How can a small helical protein grip a surface where oily side chains lie among charged and polar ones? Covering the oily groups releases water, but every polar group buried along with them needs a new partner. That is the problem at this site on a bacterial SUF system NifU family Fe-S cluster assembly protein, where helices and loops meet.

The target sequence: MSLEGLYQEIILDHYKAPRNRGSVENPDIDIFESNPLCGDEIRIQAKLDGRTIQDIRFEGKGCSISLASASMMTEALKGHAHDHAHKYIDGIKAMMHGEDKLNDEELGDMEALKGVADFPARVKCALLAWTTLEKALNDRAARKG

The starting design, a 78-residue minibinder: EEERRRRRNEELFRRGRELVAEFRRAKERGEELSEATVREIIRIAKELMPESPEFNEAFDELLEVTAEYQREARRRRQ

A model of the two together, with the target as the first chain:
């Protein structure tokens, strides 16, 4: 019996052995958000080289879903352009509503999050890192003239 | 309503912890957990709100138990 497409082993791996956990020296992006309903917290720091995310790291507190999602996000976006980040942010948001905007190759380990749509209480946990980064990218774009 | 939601979440938390304990005791004795119990674990995992670190720990335990159950189920099929 399964949790309807939630890949617990992959989620628990990212939770127990998070990729890119830590901080970035002299970050270009440094943003902190919390979910006021549950108290999950995340800090995302990133170093940019032009429009490329040279390094990206996170710290946080929360359930296994929120921390695993953050781990997956940093792994997926490190070394890639801002447009890549927006594409994946939109893709993960769509996935929470049952839409497949990213293919299996693009998803990688993030495919493990598809089943979170069946856990309504955890959807915001899965999205916290992604919406936090989106806010930082949008805020930065608004300031650059 | 917020108070009704809080009371329900506390009940899910207590029940989830009982079922995790039941699973662990059955495993220590080499016993198979009933499918009804596993189904209840899954239901609680789907509904338990992330209202505190303690509730998140309970959710994480439910997730680990289901992963372990699936591994054991795969072994039995072989």
């Amino acid at each position: 019996m399964s949790l309807e497409g939630l890949y617990q082993e992959i989620i628990l791996d990212h939770y127990k052995a998070p990729r890119n956990r830590g901080s970035v020296e002299n970050p270009d992006i440094d943003i902190f958000e919390s979910n006021p309903l549950c108290g999950d917290e995340i800090r995302i720091q990133a170093k940019l080289d032009g429009r490329t995310i040279q390094d990206i790291r996170f710290e946080g507190k929360g359930c296994s879903i929120s921390l695993a999602s953050a781990s997956m996000m940093t792994e997926a976006l490190k070394g890639h352009a801002h447009d890549h980040a927006h594409k994946y942010i939109d893709g993960i948001k769509a996935m929470m509503h049952g839409e497949d905007k990213l293919n299996d190759e693009e998803l990688g380990d993030m495919e493990a999050l598809k089943g979170v749509a069946d856990f309504p209480a955890r959807v915001k946990c899965a999205l916290l890192a992604w919406t936090t980064l989106e806010k930082a990218l949008n805020d930065r774009a608004a300031r650059k003239g | 309503e917020e108070e009704r939601r809080r009371r329900r979440n506390e009940e899910l938390f207590r029940r989830g912890r009982e079922l995790v304990a039941e699973f662990r005791r059955a495993k220590e004795r080499g016993e198979e957990l009933s499918e009804a119990t596993v189904r209840e674990i899954i239901r609680i995992a789907k509904e338990l709100m992330p209202e505190s670190p303690e509730f998140n720990e309970a959710f994480d335990e439910l997730l680990e138990v289901t992963a372990e159950y699936q591994r054991e189920a795969r072994r039995r099929r072989q």

Every structure and effect described here is computed by prediction, not measured. Each round alters the reference, the best design so far.

Q: What happens with F59→Y + D60→S, both in the binder's third helix?

A: Predicted binding is sharply reduced, and the complex can no longer be modelled with confidence. In the reference, F59 rests against target I65, F119 and R122, while D60 hydrogen bonds to target Y15 and to both the side chain and backbone of S64. Tyrosine may push a hydroxyl into a snug spot, and serine may be too short for those bonds. Either could be responsible.

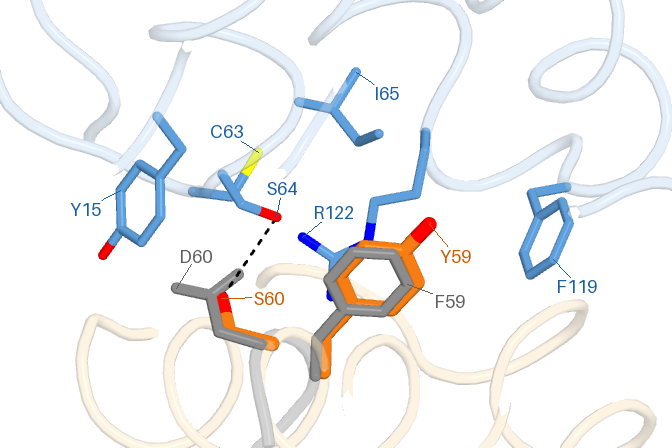
F59→Y + D60→S near target Y15, S64, I65, F119 and R122, with old side chains gray, new ones orange and target residues blue. Only one of the repeated predictions is pictured each time, with dashes for its possible hydrogen bonds; the text counts only contacts that most of the models share.

Q: How does the binder fare with P50→N + D60→G?

A: The modelled interaction gets much weaker, with no reliable placement. P50, in the loop before the third helix, normally touches target C38, R122 and C125. Asparagine gives up its rigid, nonpolar ring, while glycine removes D60's hydrogen-bonding group and tends to loosen a helix. The two effects cannot be separated here.

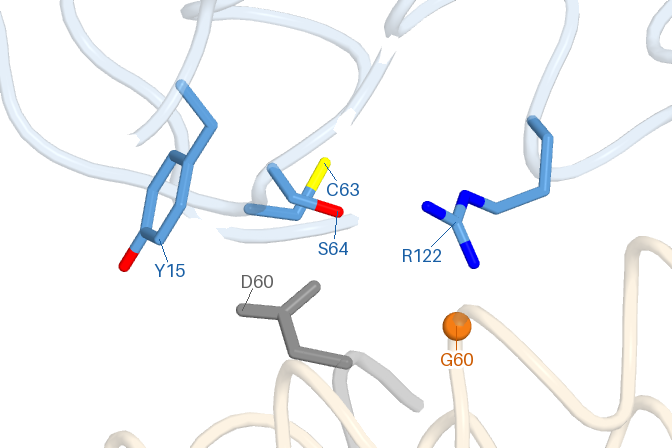
D60→G beside target Y15, C63, S64 and R122.

Q: What about E35→A + R39→E, in the second helix?

A: Predicted affinity is essentially unchanged. R39 lies against target M1 and E35 only grazes it; neither replacement keeps a steady contact. The salt bridge from binder K46 to target E4 and the bond from D60 to target Y15 also drop out, while D60 gains target C63. The contacts with M1 seem to contribute little, perhaps because a chain end is mobile.

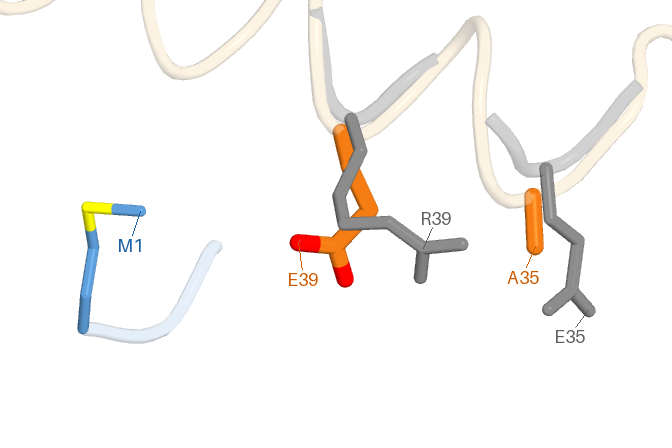
E35→A + R39→E near target M1.

Q: Farther along that helix, what does A45→V + K46→I do?

A: Predicted affinity is far lower, and no trustworthy pose emerges. A45 hardly reaches target F119, but K46 lies against that ring and forms a salt bridge with target E4. Isoleucine has neither lysine's reach nor its charge, and valine at 45 might add crowding. Both are plausible causes.

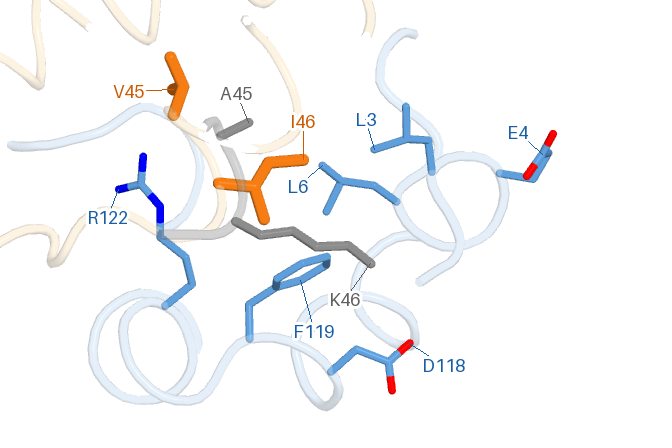
A45→V + K46→I near target E4, D118 and F119.

Q: Does I42→L, a swap between isomers in the second helix, matter?

A: Predicted binding stays about the same. Isoleucine touches target M1 and L3, whereas leucine touches L3 and E4. This position apparently accepts either nonpolar shape, and the reference stands.

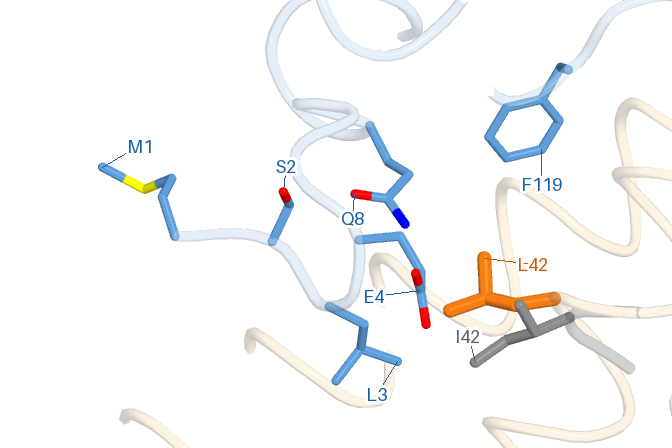
I42→L near target M1, L3 and E4.

Q: What follows from the charge reversal E64→R in the third helix?

A: The modelled interaction gets weaker. E64 rests on target L12 and pairs with the positive target K16. Arginine lies along target Y7, L12 and Y15 but cannot make that salt bridge. The binder also shifts, gaining some contacts near target D118 and F119 while losing the K46 bridge to target E4 and the L48 backbone bond to target R122. New packing does not seem to repay the lost polar pairings.

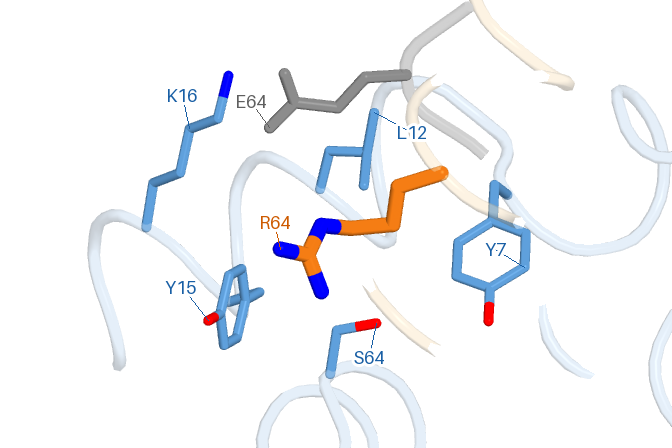
E64→R among target Y7, L12, Y15 and K16.

Q: Where does I42→T + D60→Q leave the design?

A: Predicted affinity is lower. Threonine keeps target L3 but loses M1. Glutamine still hydrogen bonds to target S64, yet loses the bond to its backbone and merely leans on Y15. Binder L63 also slips off target L12. The longer side chain at 60 may fit the polar site poorly, though threonine could share the cost.

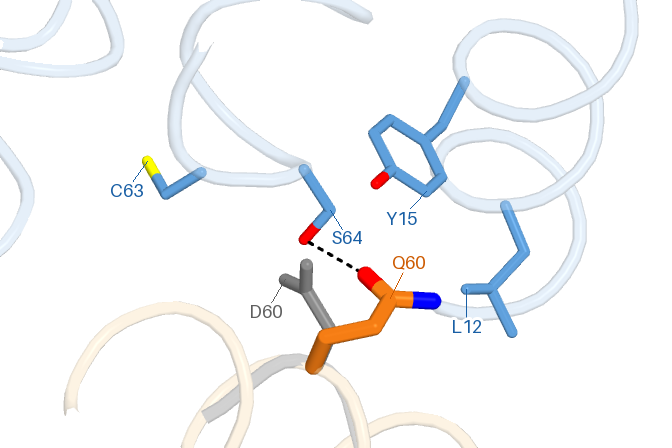
D60→Q beside target L12, Y15, C63 and S64.

Q: What is the effect of Y69→V, late in the third helix?

A: There is no appreciable difference in predicted binding. Y69 only brushes target M1, and valine makes no lasting contact. Even a large ring can apparently be spared when it covers so little of the target.

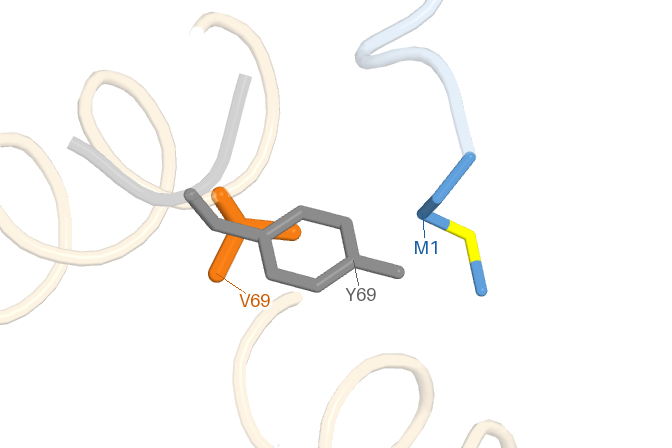
Y69→V near target M1.

Q: And L63→Y, in the middle of the same helix?

A: Predicted binding is improved. Leucine touches target Q8 and L12; tyrosine keeps both and extends to I11 and F119. The broader ring probably fills nonpolar space that leucine leaves open. Elsewhere, binder K46 trades its bridge to target E4 for contact with D118, and I42 leaves target L3. Y63 is carried forward in the new reference.

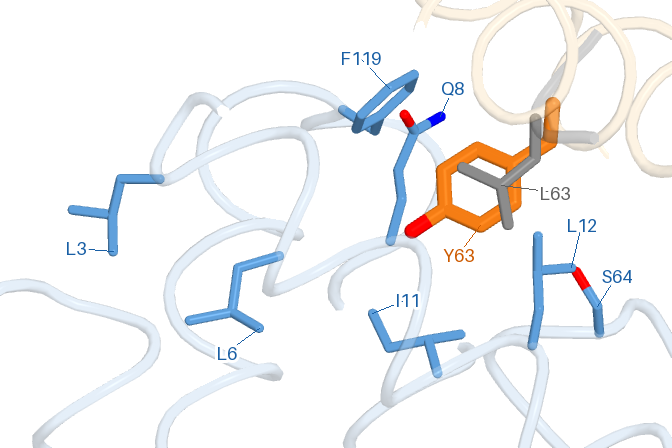
L63→Y among target Q8, I11, L12 and F119.

Q: What does K46→V do by itself?

A: The modelled interaction gets drastically weaker, and the binder's position becomes uncertain. In this reference K46 lies against target D118 and F119 without the E4 bridge, so losing that bridge cannot be the whole explanation. Lysine's long carbon chain can cover a ring while its charged tip stays near acidic groups. Short, branched valine probably does neither.

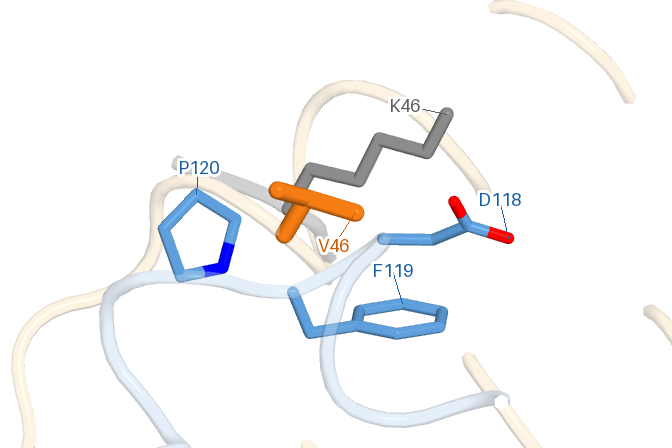
K46→V near target D118, F119 and P120, with the variant laid onto the earlier design's pose.

Q: How does T66→H, a turn beyond Y63, play out?

A: Predicted affinity is higher. Both threonine and histidine hydrogen bond to target Q8, and binder I42 takes over from A45 in touching target F119. These contacts do not clearly explain the gain, although the ring may meet Q8 at a better angle. H66 joins the reference.

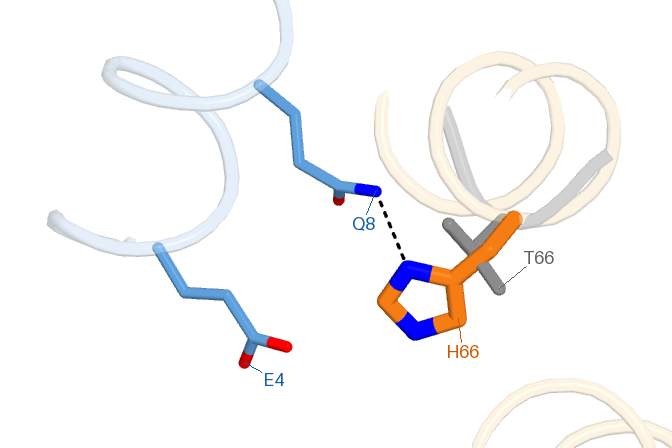
T66→H near target E4 and Q8.

Q: What comes of Y63→L + A67→I?

A: Predicted binding is reduced. Isoleucine at 67 reaches target Q8, E9 and L12, where alanine meets only Q8. Leucine at 63, however, keeps just Q8, giving up I11, L12, F119 and a backbone hydrogen bond to Q8. Given the earlier L63→Y result, losing the ring is the likely cause, and extra bulk a turn away does not make up for it.

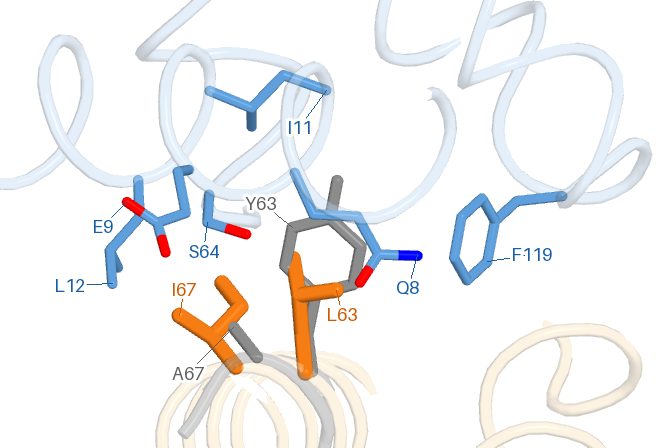
Y63→L + A67→I near target Q8, E9, I11, L12 and F119.

Q: What about F55→A, near the start of the third helix?

A: The modelled interaction gets weaker. Both residues make only glancing contact with target R122, so direct contacts offer little explanation. Binder I42 does lose target F119, which suggests that F55 may help hold the binder's own helices in position.

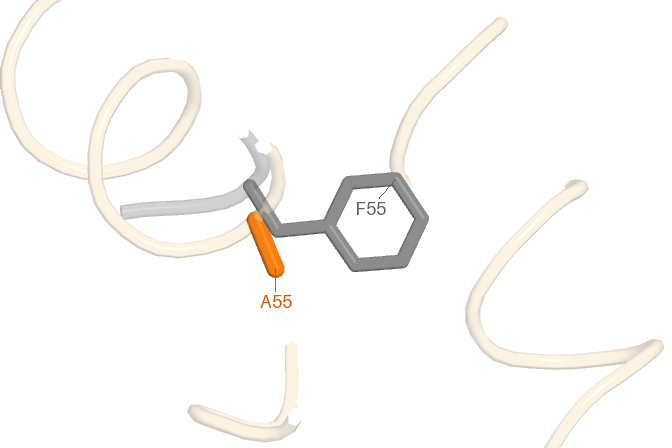
F55→A, with no target residue close enough to be drawn.

Q: What is the result of A45→S + E51→A, in the second helix and the following loop?

A: Predicted affinity is higher. Position 45 barely reaches target F119 before or after, and the same goes for loop position 51 with target L37 and C38. Binder I42 loses F119 here too, so that contact is a poor guide to the outcome. The contacts leave this gain unexplained, and neither change can be credited alone. Both enter the reference.

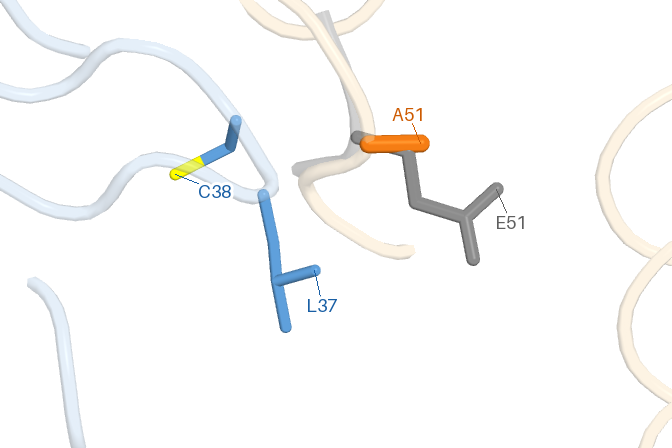
E51→A near target L37 and C38.

Q: How does the loop respond to P50→M?

A: Predicted binding falls steeply, and no dependable complex is found. P50 sits against target A121, R122 and C125. Methionine is also nonpolar, so oiliness alone is evidently not enough. Proline's compact ring and constrained backbone probably shape the loop to this surface, which would also fit the earlier result with asparagine.

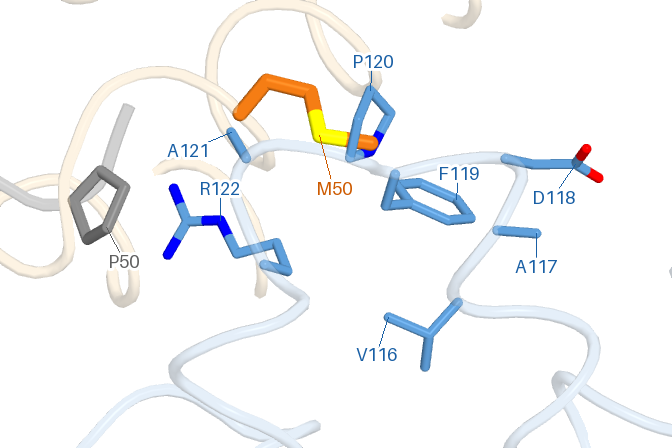
P50→M near target P120, A121 and R122, with the variant laid onto the earlier design's pose.

Q: What happens with K46→E + P53→A?

A: Predicted affinity is much lower, with no convincing pose. In the current reference K46 again bridges to target E4 while lying against D118 and F119. Glutamate would bring a negative charge close to both acidic residues. P53, at the start of the third helix, scarcely touches target C38. Its loss could matter structurally, but the valine result makes position 46 the stronger suspect.

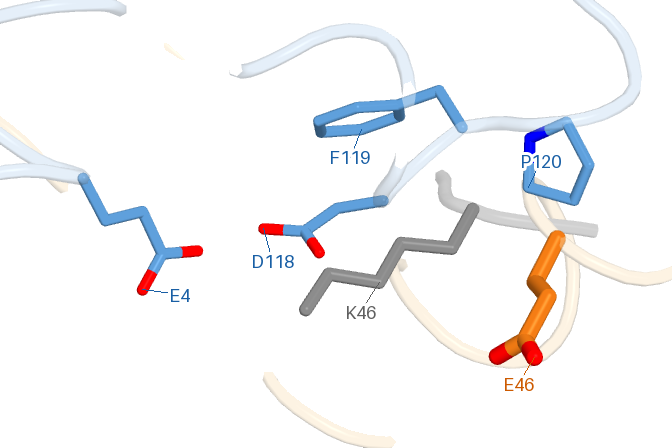
K46→E near target E4, D118 and F119, with the variant laid onto the earlier design's pose.

Q: Does A26→L, in the first helix, make a difference?

A: The modelled interaction holds about steady. Neither residue has a consistent contact with the target, so the larger side chain adds nothing to the interface. Binder R71 comes close to the like-charged target K16, without evident cost.

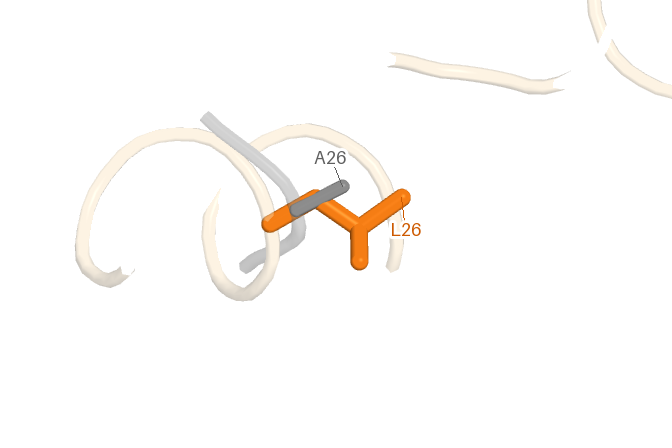
A26→L, with no target residue close enough to be drawn.

Q: What does M49→E + D60→N do?

A: Predicted binding is about unchanged, so the reference is kept. Glutamate in the loop touches target A121 as methionine does. Asparagine preserves aspartate's contact with target C63 and its bonds to the side chain and backbone of S64, and adds a bond to Y15. Size and hydrogen bonding may thus matter more than charge at 60. That fits the serine, glycine and glutamine rounds, although each variant came with another change.

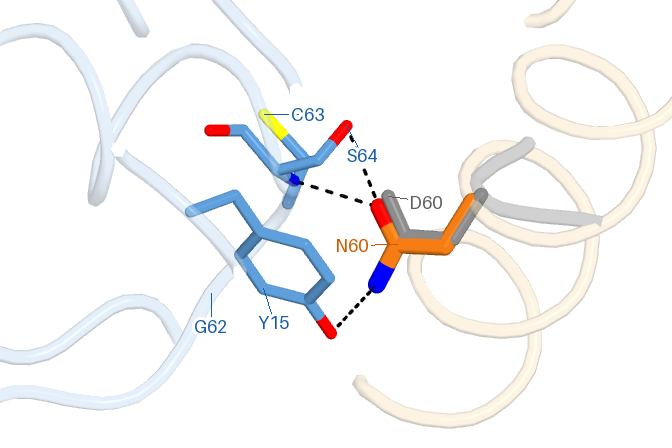
D60→N beside target Y15, G62, C63 and S64.

The best design overall carries A45→S + E51→A + L63→Y + T66→H. Its predicted binding is greatly improved over the start, and its interface is modelled with confidence.

Its sequence: EEERRRRRNEELFRRGRELVAEFRRAKERGEELSEATVREIIRISKELMPASPEFNEAFDELYEVHAEYQREARRRRQ

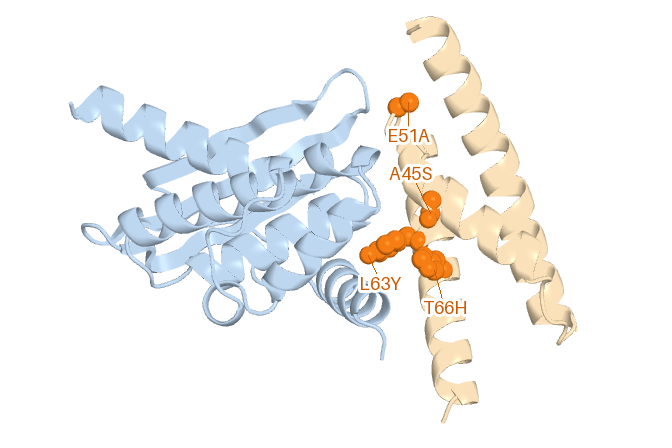
The whole final complex, with the target pale blue, the binder pale orange and side chains that differ from the start shown as orange spheres.

So what does this target want from a binder? The predictions favor an aromatic centre, with Y63 spanning target Q8, I11, L12 and F119, and F59 against target C63, I65, F119 and R122. Tyrosine's advantage at 63 is shown by a single change, whereas F59 is varied only in a pair.

Around that centre, they favor a long, positive lysine at 46 for target E4, D118 and F119, and a compact proline at 50 against target A121, R122 and C125. Position 60 appears to suit aspartate or asparagine bonded to target S64. Glutamate at 64 pairs with target K16, and histidine is preferred to threonine at 66, beside target Q8. The final model also has binder N56 and the L48 backbone bonding to target R122, and R71 pairing with target E9, though these positions are never varied.

The predictions argue against branched or acidic residues at 46, replacing P50, arginine at 64, and probably a shorter or longer side chain at 60. They also favor keeping F55 and the S45 and A51 pair, despite their slight contact with the target. Positions 26, 35, 39 and 69, which lie off the interface or near target M1, look tolerant but show no predicted gain from the changes tried.